The target is a bacterial acylphosphatase, a small enzyme that hydrolyses acyl phosphates. Its site for this nanobody (VHH) spans the exposed edge of a β-sheet and the helix beside it.

Target sequence: MITRFRLHIQGKVQGVFYRKSAQIHALSLNLKGWVRNLPDGSVEAEIEGDPEACQAMIQWCRQGPPMAQIRDVAVEEIPVCGDTQFIVRK

Starting nanobody: EVQLQASGGGLVQAGGSLRLSCAASGRTFGILMIAWFRQAPGKEREFVTAIDWLGGSTSYTDSVKGRFTISRDNAKNTVYLEMNSLKPEDTAVYYCATATRWSDELVRSLDLKYYWGQGTQVTVSS

This is the structural model for those sequences.
């Protein structure tokens, strides 16, 4: 069974290794999708895979790497897309 | 689709206690949160409390803090609302709800699309 979620991560989350750390963690959970910085200073991601792995990734995103300061993580379930990799965009 | 069933309502005297249950069935994988709302006669439905399914973080409206406790049993796909020190103004139909979009900042927002269960009546007499 496969699910997909869109995440919007706000706080001190750019310039703190967030995107690379997210990619490493998502790959360890066998998740597909992507992560990117947004112009407003937040981070956006889409994650796709096993429901329990997606839930674990969402919990990780609330903590982030050591230098991140997370204010909020908004989560939305979205239609499955069929990604085959987990990439850092831009 | 997820289906929610609220139960455990009843008639109780002021100062009394009740425990409500919200059982989830159907498409239960990926549940992110459960919230309780209530609607008194002639009033709009209002937020009472919510629990984050994964992290167990809780939120309460000010009028119930210290009296109501929300908890979860993920193995049973069930959320409980322990209501203590009940007051006549707590009289309402209580609804549980879930959303496919959620954050701590959004949980009270009118922008969330909630999926509702059937309500359960709580009546507190003086």
């Amino acid at each position: 069974m496969i699910t997909r979620f869109r995440l919007h991560i706000q706080g001190k989350v750019q310039g703190v290794f967030y995107r690379k750390s997210a990619q490493i963690h998502a790959l360890s959970l066998n998740l597909k999708g992507w992560v990117r910085n947004l112009p407003d200073g937040s981070v956006e991601a889409e994650i796709e895979g096993d429901p329990e792995a997606c839930q674990a990734m969402i919990q990780w995103c609330r903590q982030g790497p050591p230098m991140a300061q997370i204010r909020d993580v908004a989560v939305e379930e979205i239609p499955v897309c069929g990604d085959t990799q987990f990439i850092v965009r831009k | 689709e997820v289906q929610l069933q609220a139960s455990g309502g009843g008639l109780v005297q002021a100062g009394g206690s009740l425990r409500l249950s919200c059982a989830a069935s159907g498409r239960t994988f990926g549940i992110l949160m459960i919230a309780w709302f209530r609607q008194a006669p002639g009033k709009e439905r209002e937020f009472v409390t919510a629990i984050d399914w994964l992290g167990g973080s809780t939120s309460y409206t000010d009028s119930v803090k210290g009296r109501f406790t929300i908890s979860r049993d993920n193995a049973k796909n069930t959320v409980y609302l322990e209501m203590n020190s009940l007051k006549p103004e707590d009289t309402a139909v209580y609804y549980c709800a879930t959303a496919t979009r959620w954050s701590d900042e959004l949980v009270r927002s009118l922008d969330l699309k909630y999926y509702w269960g059937q309500g359960t009546q709580v009546t507190v007499s003086s």

Residues are numbered sequentially along each chain, not by an antibody scheme. Every structure and outcome here is a computed prediction, and none has been checked by experiment.

At the start, CDR3 residues 100 to 105 run along the target's strand from R71 to E77. In CDR1, F29 rests on target M1 and P51, and L32 on target F5 and V75. CDR2 faces the target's helix at Q55, Q59 and R62. Each candidate is made from the best design so far, called the parent, and is compared with it.

R27E/G55D, in CDR1 and CDR2, underperforms in silico. In the parent, binder R27 has no lasting contact and G55 only grazes target Q59. The candidate cannot be placed reliably, so its contacts are unknown. Both replacements add negative charge, which may suit a site containing D72, E76 and E77 poorly.

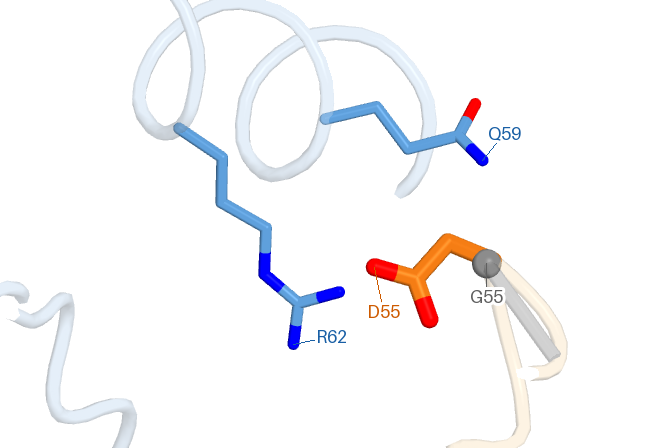
G55D laid onto the parent's pose near target Q59 and R62, with the old side chain gray, the new one orange and target residues blue. Dashes in these pictures mark polar contacts in a single prediction; the discussion ignores those that don't recur across predictions.

D52A/T100V comes out about level with the parent in the prediction and is not kept. Alanine gives up the salt bridge from binder D52 to target R62, while valine preserves the main-chain hydrogen bond from position 100 to target E77. That bond needs no particular side chain, and the salt bridge seems dispensable here, unless valine offsets its loss.

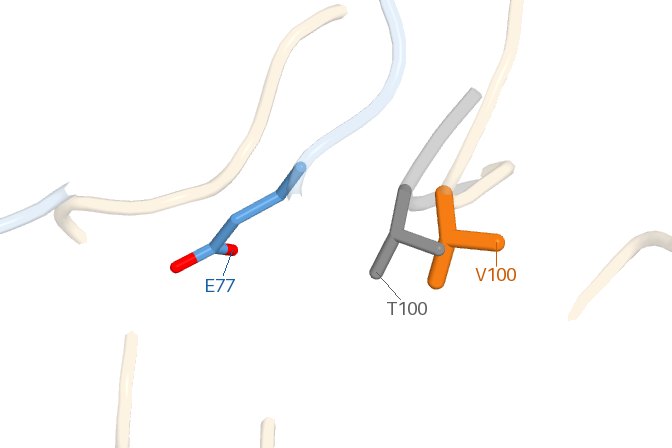
T100V beside target E77.

With R101N/L106V, both in CDR3, the candidate falls behind in the prediction. Binder R101 lies against target E76 in the parent, and L106 brushes target A74. No dependable pose emerges with the shorter side chains. Losing a long, positive residue beside a glutamate is a plausible cost, though the two replacements cannot be separated.

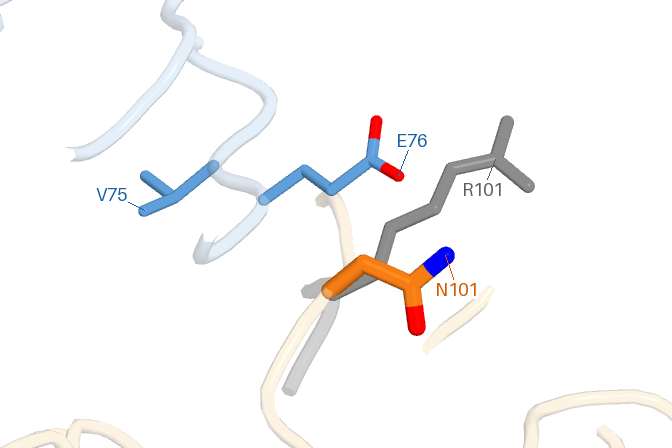
R101N with target V75 and E76.

The CDR2 pair L54I/G55N outperforms the parent by a wide margin in silico. Leucine 54 sits against target Q55 and Q59, whereas isoleucine contacts Q55 and I58, gaining a hydrophobic partner on the helix. Binder position 55 trades a glancing contact with target Q59 for one with R62. A better fit to the helix may explain the gain, and both replacements carry forward.

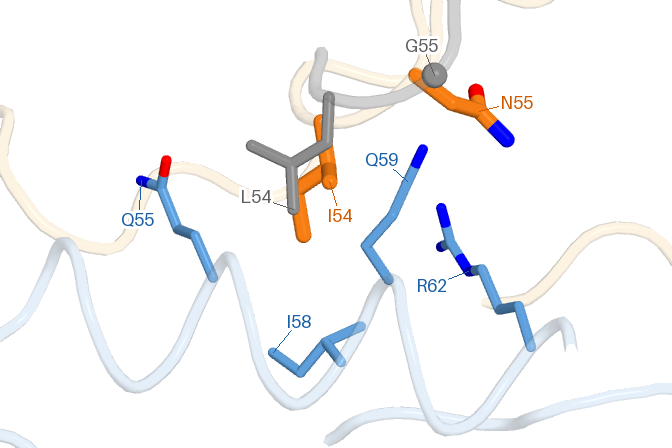
L54I/G55N against target Q55, I58, Q59 and R62.

D52Q/N55Q comes out far behind in the prediction. Binder position 52 loses its salt bridge to target R62, and the glutamine at 55 still only skims that arginine. Binder D104 now pairs with R62, and I54 loses its contact with target I58. Since D52A/T100V removed the original salt bridge at no net cost, the wider rearrangement may matter more than that bond alone.

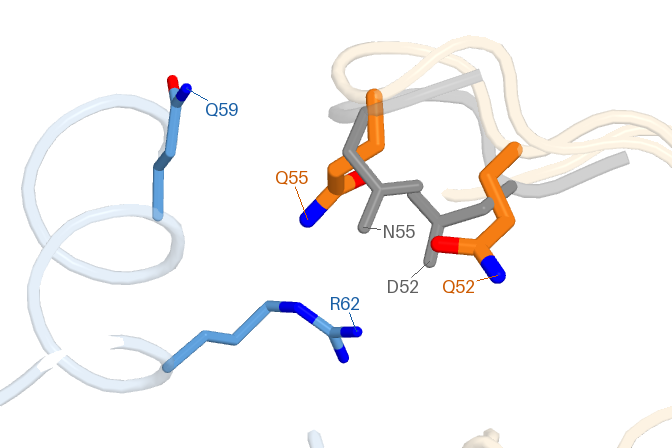
D52Q/N55Q near target Q59 and R62.

D52R/T100S/S103T also underperforms heavily in silico, and its placement is uncertain. In the parent, D52 pairs with target R62, T100 bonds to the backbone of target E77, and S103 hydrogen-bonds to target D72 while lying against A74. Arginine at 52 would put like charges together, and threonine's extra methyl could crowd the strand, but neither effect is isolated.

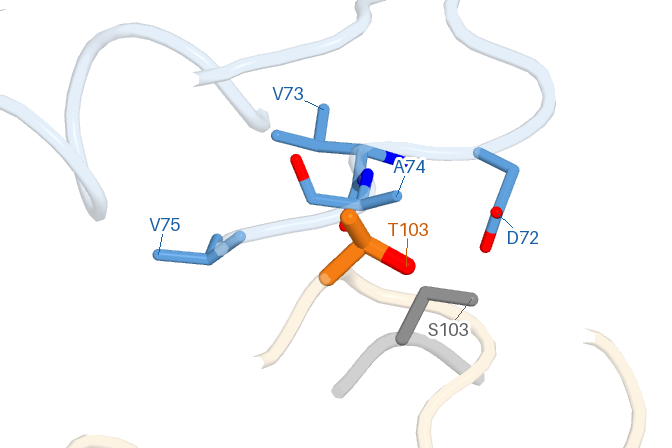
S103T laid onto the parent's pose beside target D72, V73, A74 and V75.

G30S/W102F/D104K comes out ahead in the prediction. Binder G30 is only marginally in contact with target F5 and E77, while serine hydrogen-bonds to E77. Phenylalanine at 102 retains the main-chain bond to target V75. Lysine at 104 keeps the backbone hydrogen bond to target D72 and removes a negative charge from beside it. The new bond and the reduced repulsion may both help, and this candidate becomes the parent.

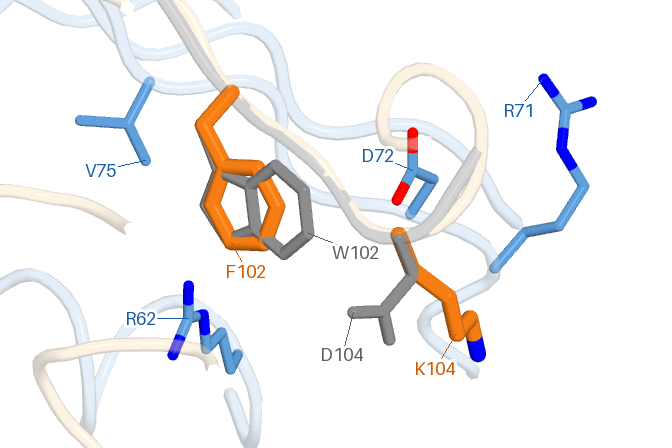
W102F/D104K with target R62, R71, D72 and V75.

For T100N/R101H/E105H, all in CDR3, the prediction is far behind the parent. N100 keeps the main-chain bond to target E77, and H101 stays against target E76 and adds a hydrogen bond to it. H105 still touches target D72 but lacks the glutamate's salt bridge to R71, and binder K104 loses its bond to D72. Those losses apparently outweigh both the new bond and the removal of an acid near D72.

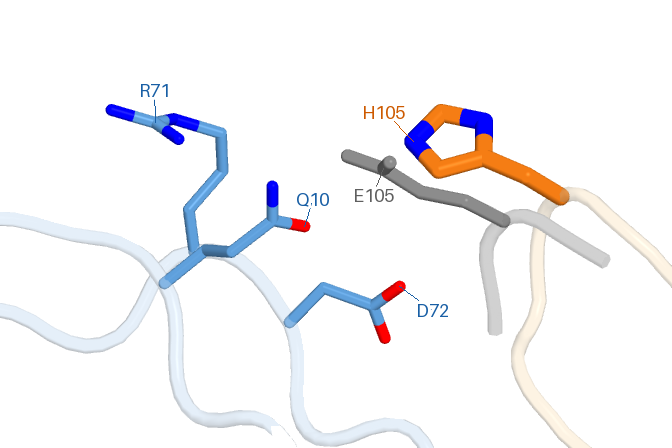
E105H near target Q10, R71 and D72.

F29L/E105Y underperforms sharply in silico. The parent's F29 covers target M1, T3 and P51, and its E105 pairs with target R71. Leucine offers a smaller surface than the ring, and tyrosine cannot form a salt bridge. The candidate may therefore weaken both ends of the interface, though its pose is too uncertain to confirm this.

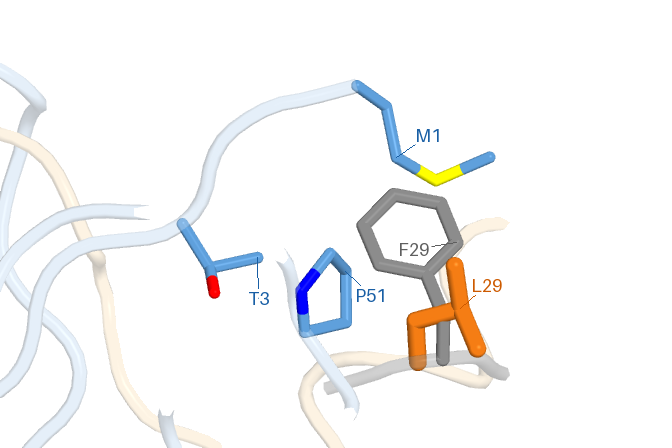
F29L laid onto the parent's pose against target M1, T3 and P51.

F29W/F102Q/E105D lands far behind in the prediction, again without a trustworthy pose. It enlarges the ring that rests on target M1, T3 and P51, removes the aromatic side chain from the residue bonded to target V75, and shortens the acid that reaches target R71. Any of these could disturb the fit.

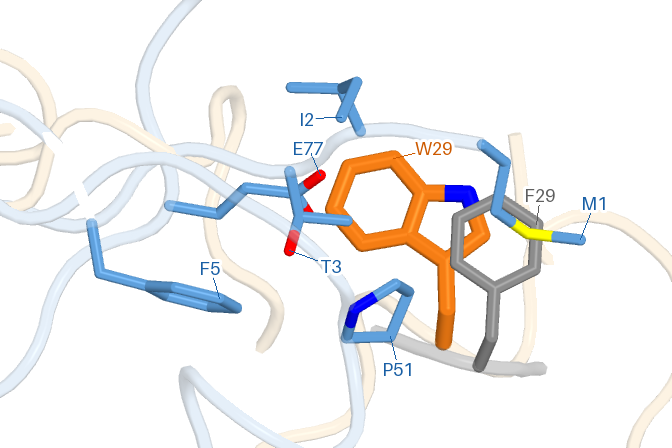
F29W laid onto the parent's pose among target M1, I2, T3, F5, P51 and E77.

The conservative pair I54V/R101K underperforms in silico. Valine keeps isoleucine's contacts with target Q55 and I58 and adds Q59, while lysine lies against target E76 as arginine does. The contacts do not explain the decline.

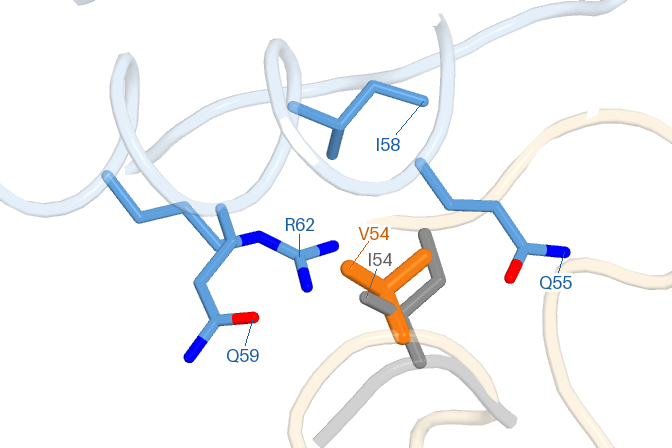
I54V with target Q55, I58, Q59 and R62.

I54S/K104W outperforms the parent in silico and takes its place. Serine at 54 leaves target Q55, stays against I58, and gains a contact with Q59 and a hydrogen bond to R62. Tryptophan at 104 loses the backbone bond to target D72 and only grazes it. A small hydroxyl group suits this largely polar helix face and is a plausible source of the gain, although the tryptophan may contribute too.

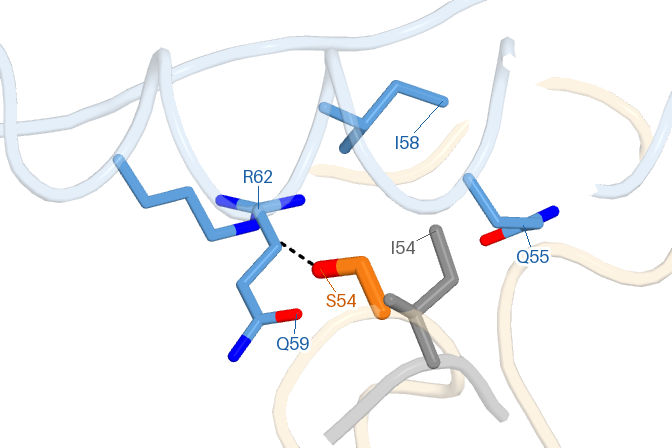
I54S with target Q55, I58, Q59 and R62.

With I31G/N55Y, the candidate drops far behind in the prediction and has no well-defined pose. In the parent, binder I31 makes a backbone hydrogen bond to target Q55, and binder N55 now lies against target Q59. Glycine could loosen CDR1, and tyrosine may be too bulky so close to the helix.

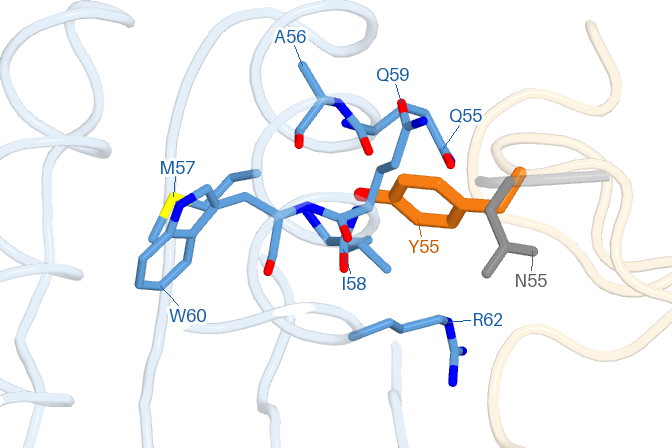
N55Y laid onto the parent's pose beside target Q55, A56, M57, I58, Q59, W60 and R62.

W53Y/F102D/S103I underperforms badly in silico. The parent's W53 has only a slight contact with target Q55, whereas F102 bonds to the backbone of target V75 and S103 hydrogen-bonds to target D72. Aspartate brings negative charge to an acidic strand, and isoleucine removes the hydroxyl while adding bulk. These are likely costs, but there is no reliable pose to check them against.

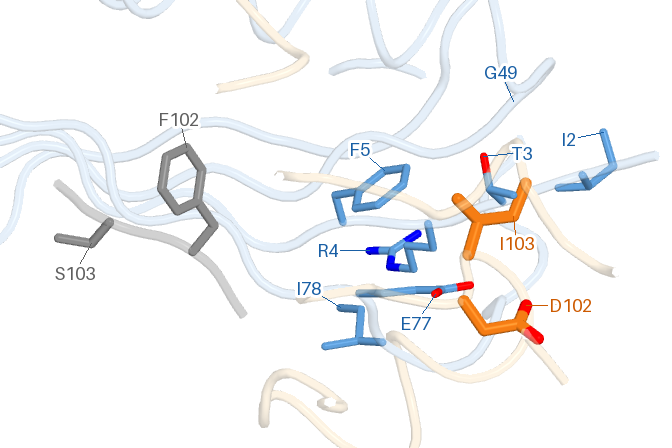
F102D/S103I laid onto the parent's pose, with target I2, T3, R4, F5, G49, E77 and I78 drawn.

L32I/S54L comes out far behind in the prediction. Isoleucine at 32 touches target F5 and V75, as leucine does. Leucine at 54 contacts target Q55 and I58 and makes a backbone hydrogen bond to Q59, but serine's bond to R62 is gone. Binder F29 also gains a backbone bond to target Q55. The added bonds do not rescue the candidate, which may suffer from the lost R62 bond or from a poorer fit of the β-branched residue at 32.

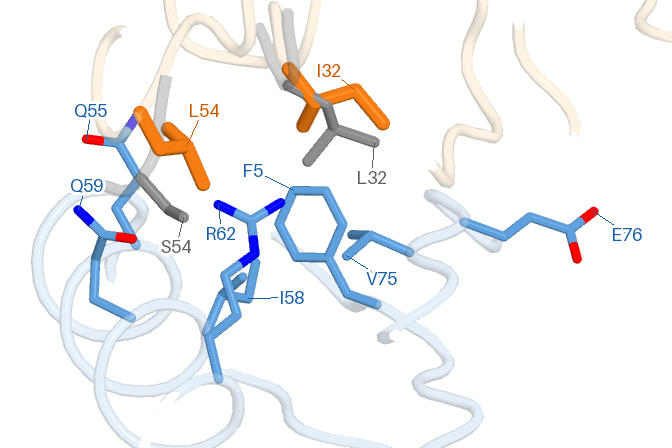
L32I/S54L with target F5, Q55, I58, Q59, R62, V75 and E76.

At the same positions, L32W/S54A underperforms by a large margin in silico and cannot be positioned with confidence. Tryptophan is much larger than the leucine that fits against target F5 and V75, and alanine lacks the hydroxyl that reaches target R62. Crowding, the missing bond or both could be responsible.

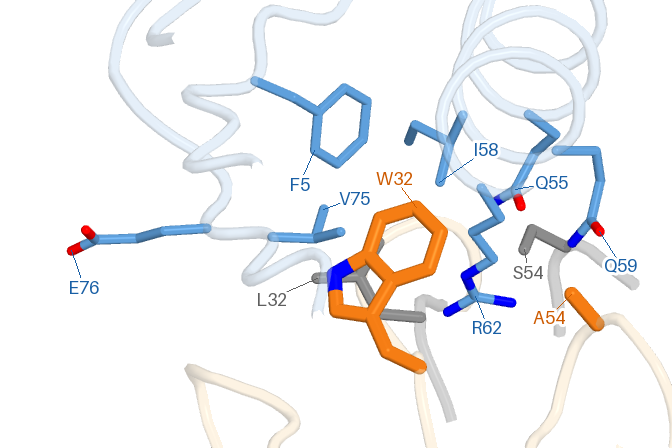
L32W/S54A with target F5, Q55, I58, Q59, R62, V75 and E76.

E105D on its own comes out ahead in the prediction and is kept. Like glutamate, aspartate forms the salt bridge with target R71 and lies against target D72, despite their like charges. It also gains a backbone hydrogen bond to D72, so the shorter side chain may let CDR3 settle closer to the strand. This suggests that the poor showing of F29W/F102Q/E105D came from its other replacements, although its parent was different.

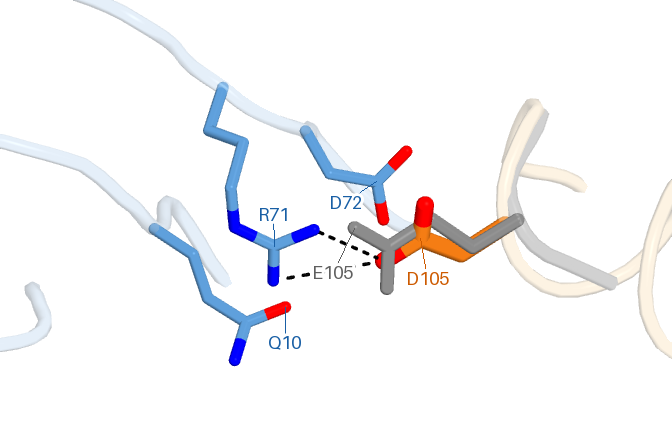
E105D with target Q10, R71 and D72.

This candidate is the best overall, and it comes out far ahead of the starting nanobody in the prediction. It carries G30S/L54S/G55N/W102F/D104W/E105D. Its interface is modelled with confidence and includes a salt bridge from the binder's unchanged R27 to target E77.

Final nanobody: EVQLQASGGGLVQAGGSLRLSCAASGRTFSILMIAWFRQAPGKEREFVTAIDWSNGSTSYTDSVKGRFTISRDNAKNTVYLEMNSLKPEDTAVYYCATATRFSWDLVRSLDLKYYWGQGTQVTVSS

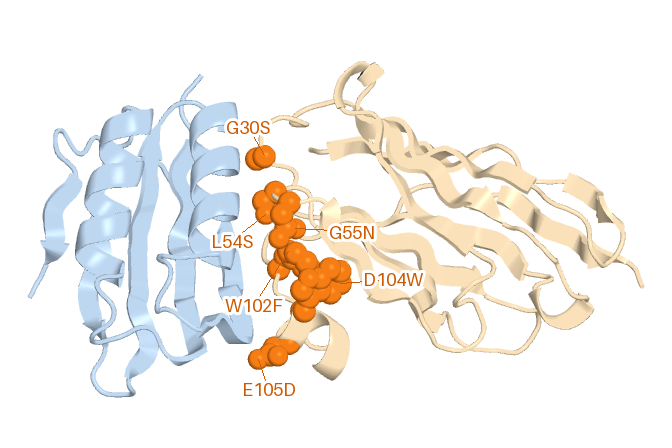
The final complex, with the target pale blue, the binder pale orange and the side chains that differ from the start shown as orange spheres.

The predictions favor a CDR3 that pairs with the target's strand through main-chain bonds, from binder position 100 to E77 and from 102 to V75. Along that stretch, the favored designs have arginine at 101 against target E76, an aromatic residue at 102, and serine at 103 bonded to target D72. Position 104, beside D72, does well without an acid. Position 105 favors one, preferably aspartate, to pair with target R71.

In CDR1, the favored designs keep F29 on target M1, T3 and P51 and L32 on target F5 and V75, with R27 and S30 engaging target E77. In CDR2, they present small polar side chains to the helix: D52 and S54 toward target R62, with asparagine at 55.

The predictions argue against resizing the hydrophobic residues at 29 and 32, adding bulk at 55 or 103, placing a positive charge opposite target R62, or removing the acid at 105. Each of these was tried only alongside other replacements, so the warnings are less certain than the computed preference for aspartate over glutamate at 105.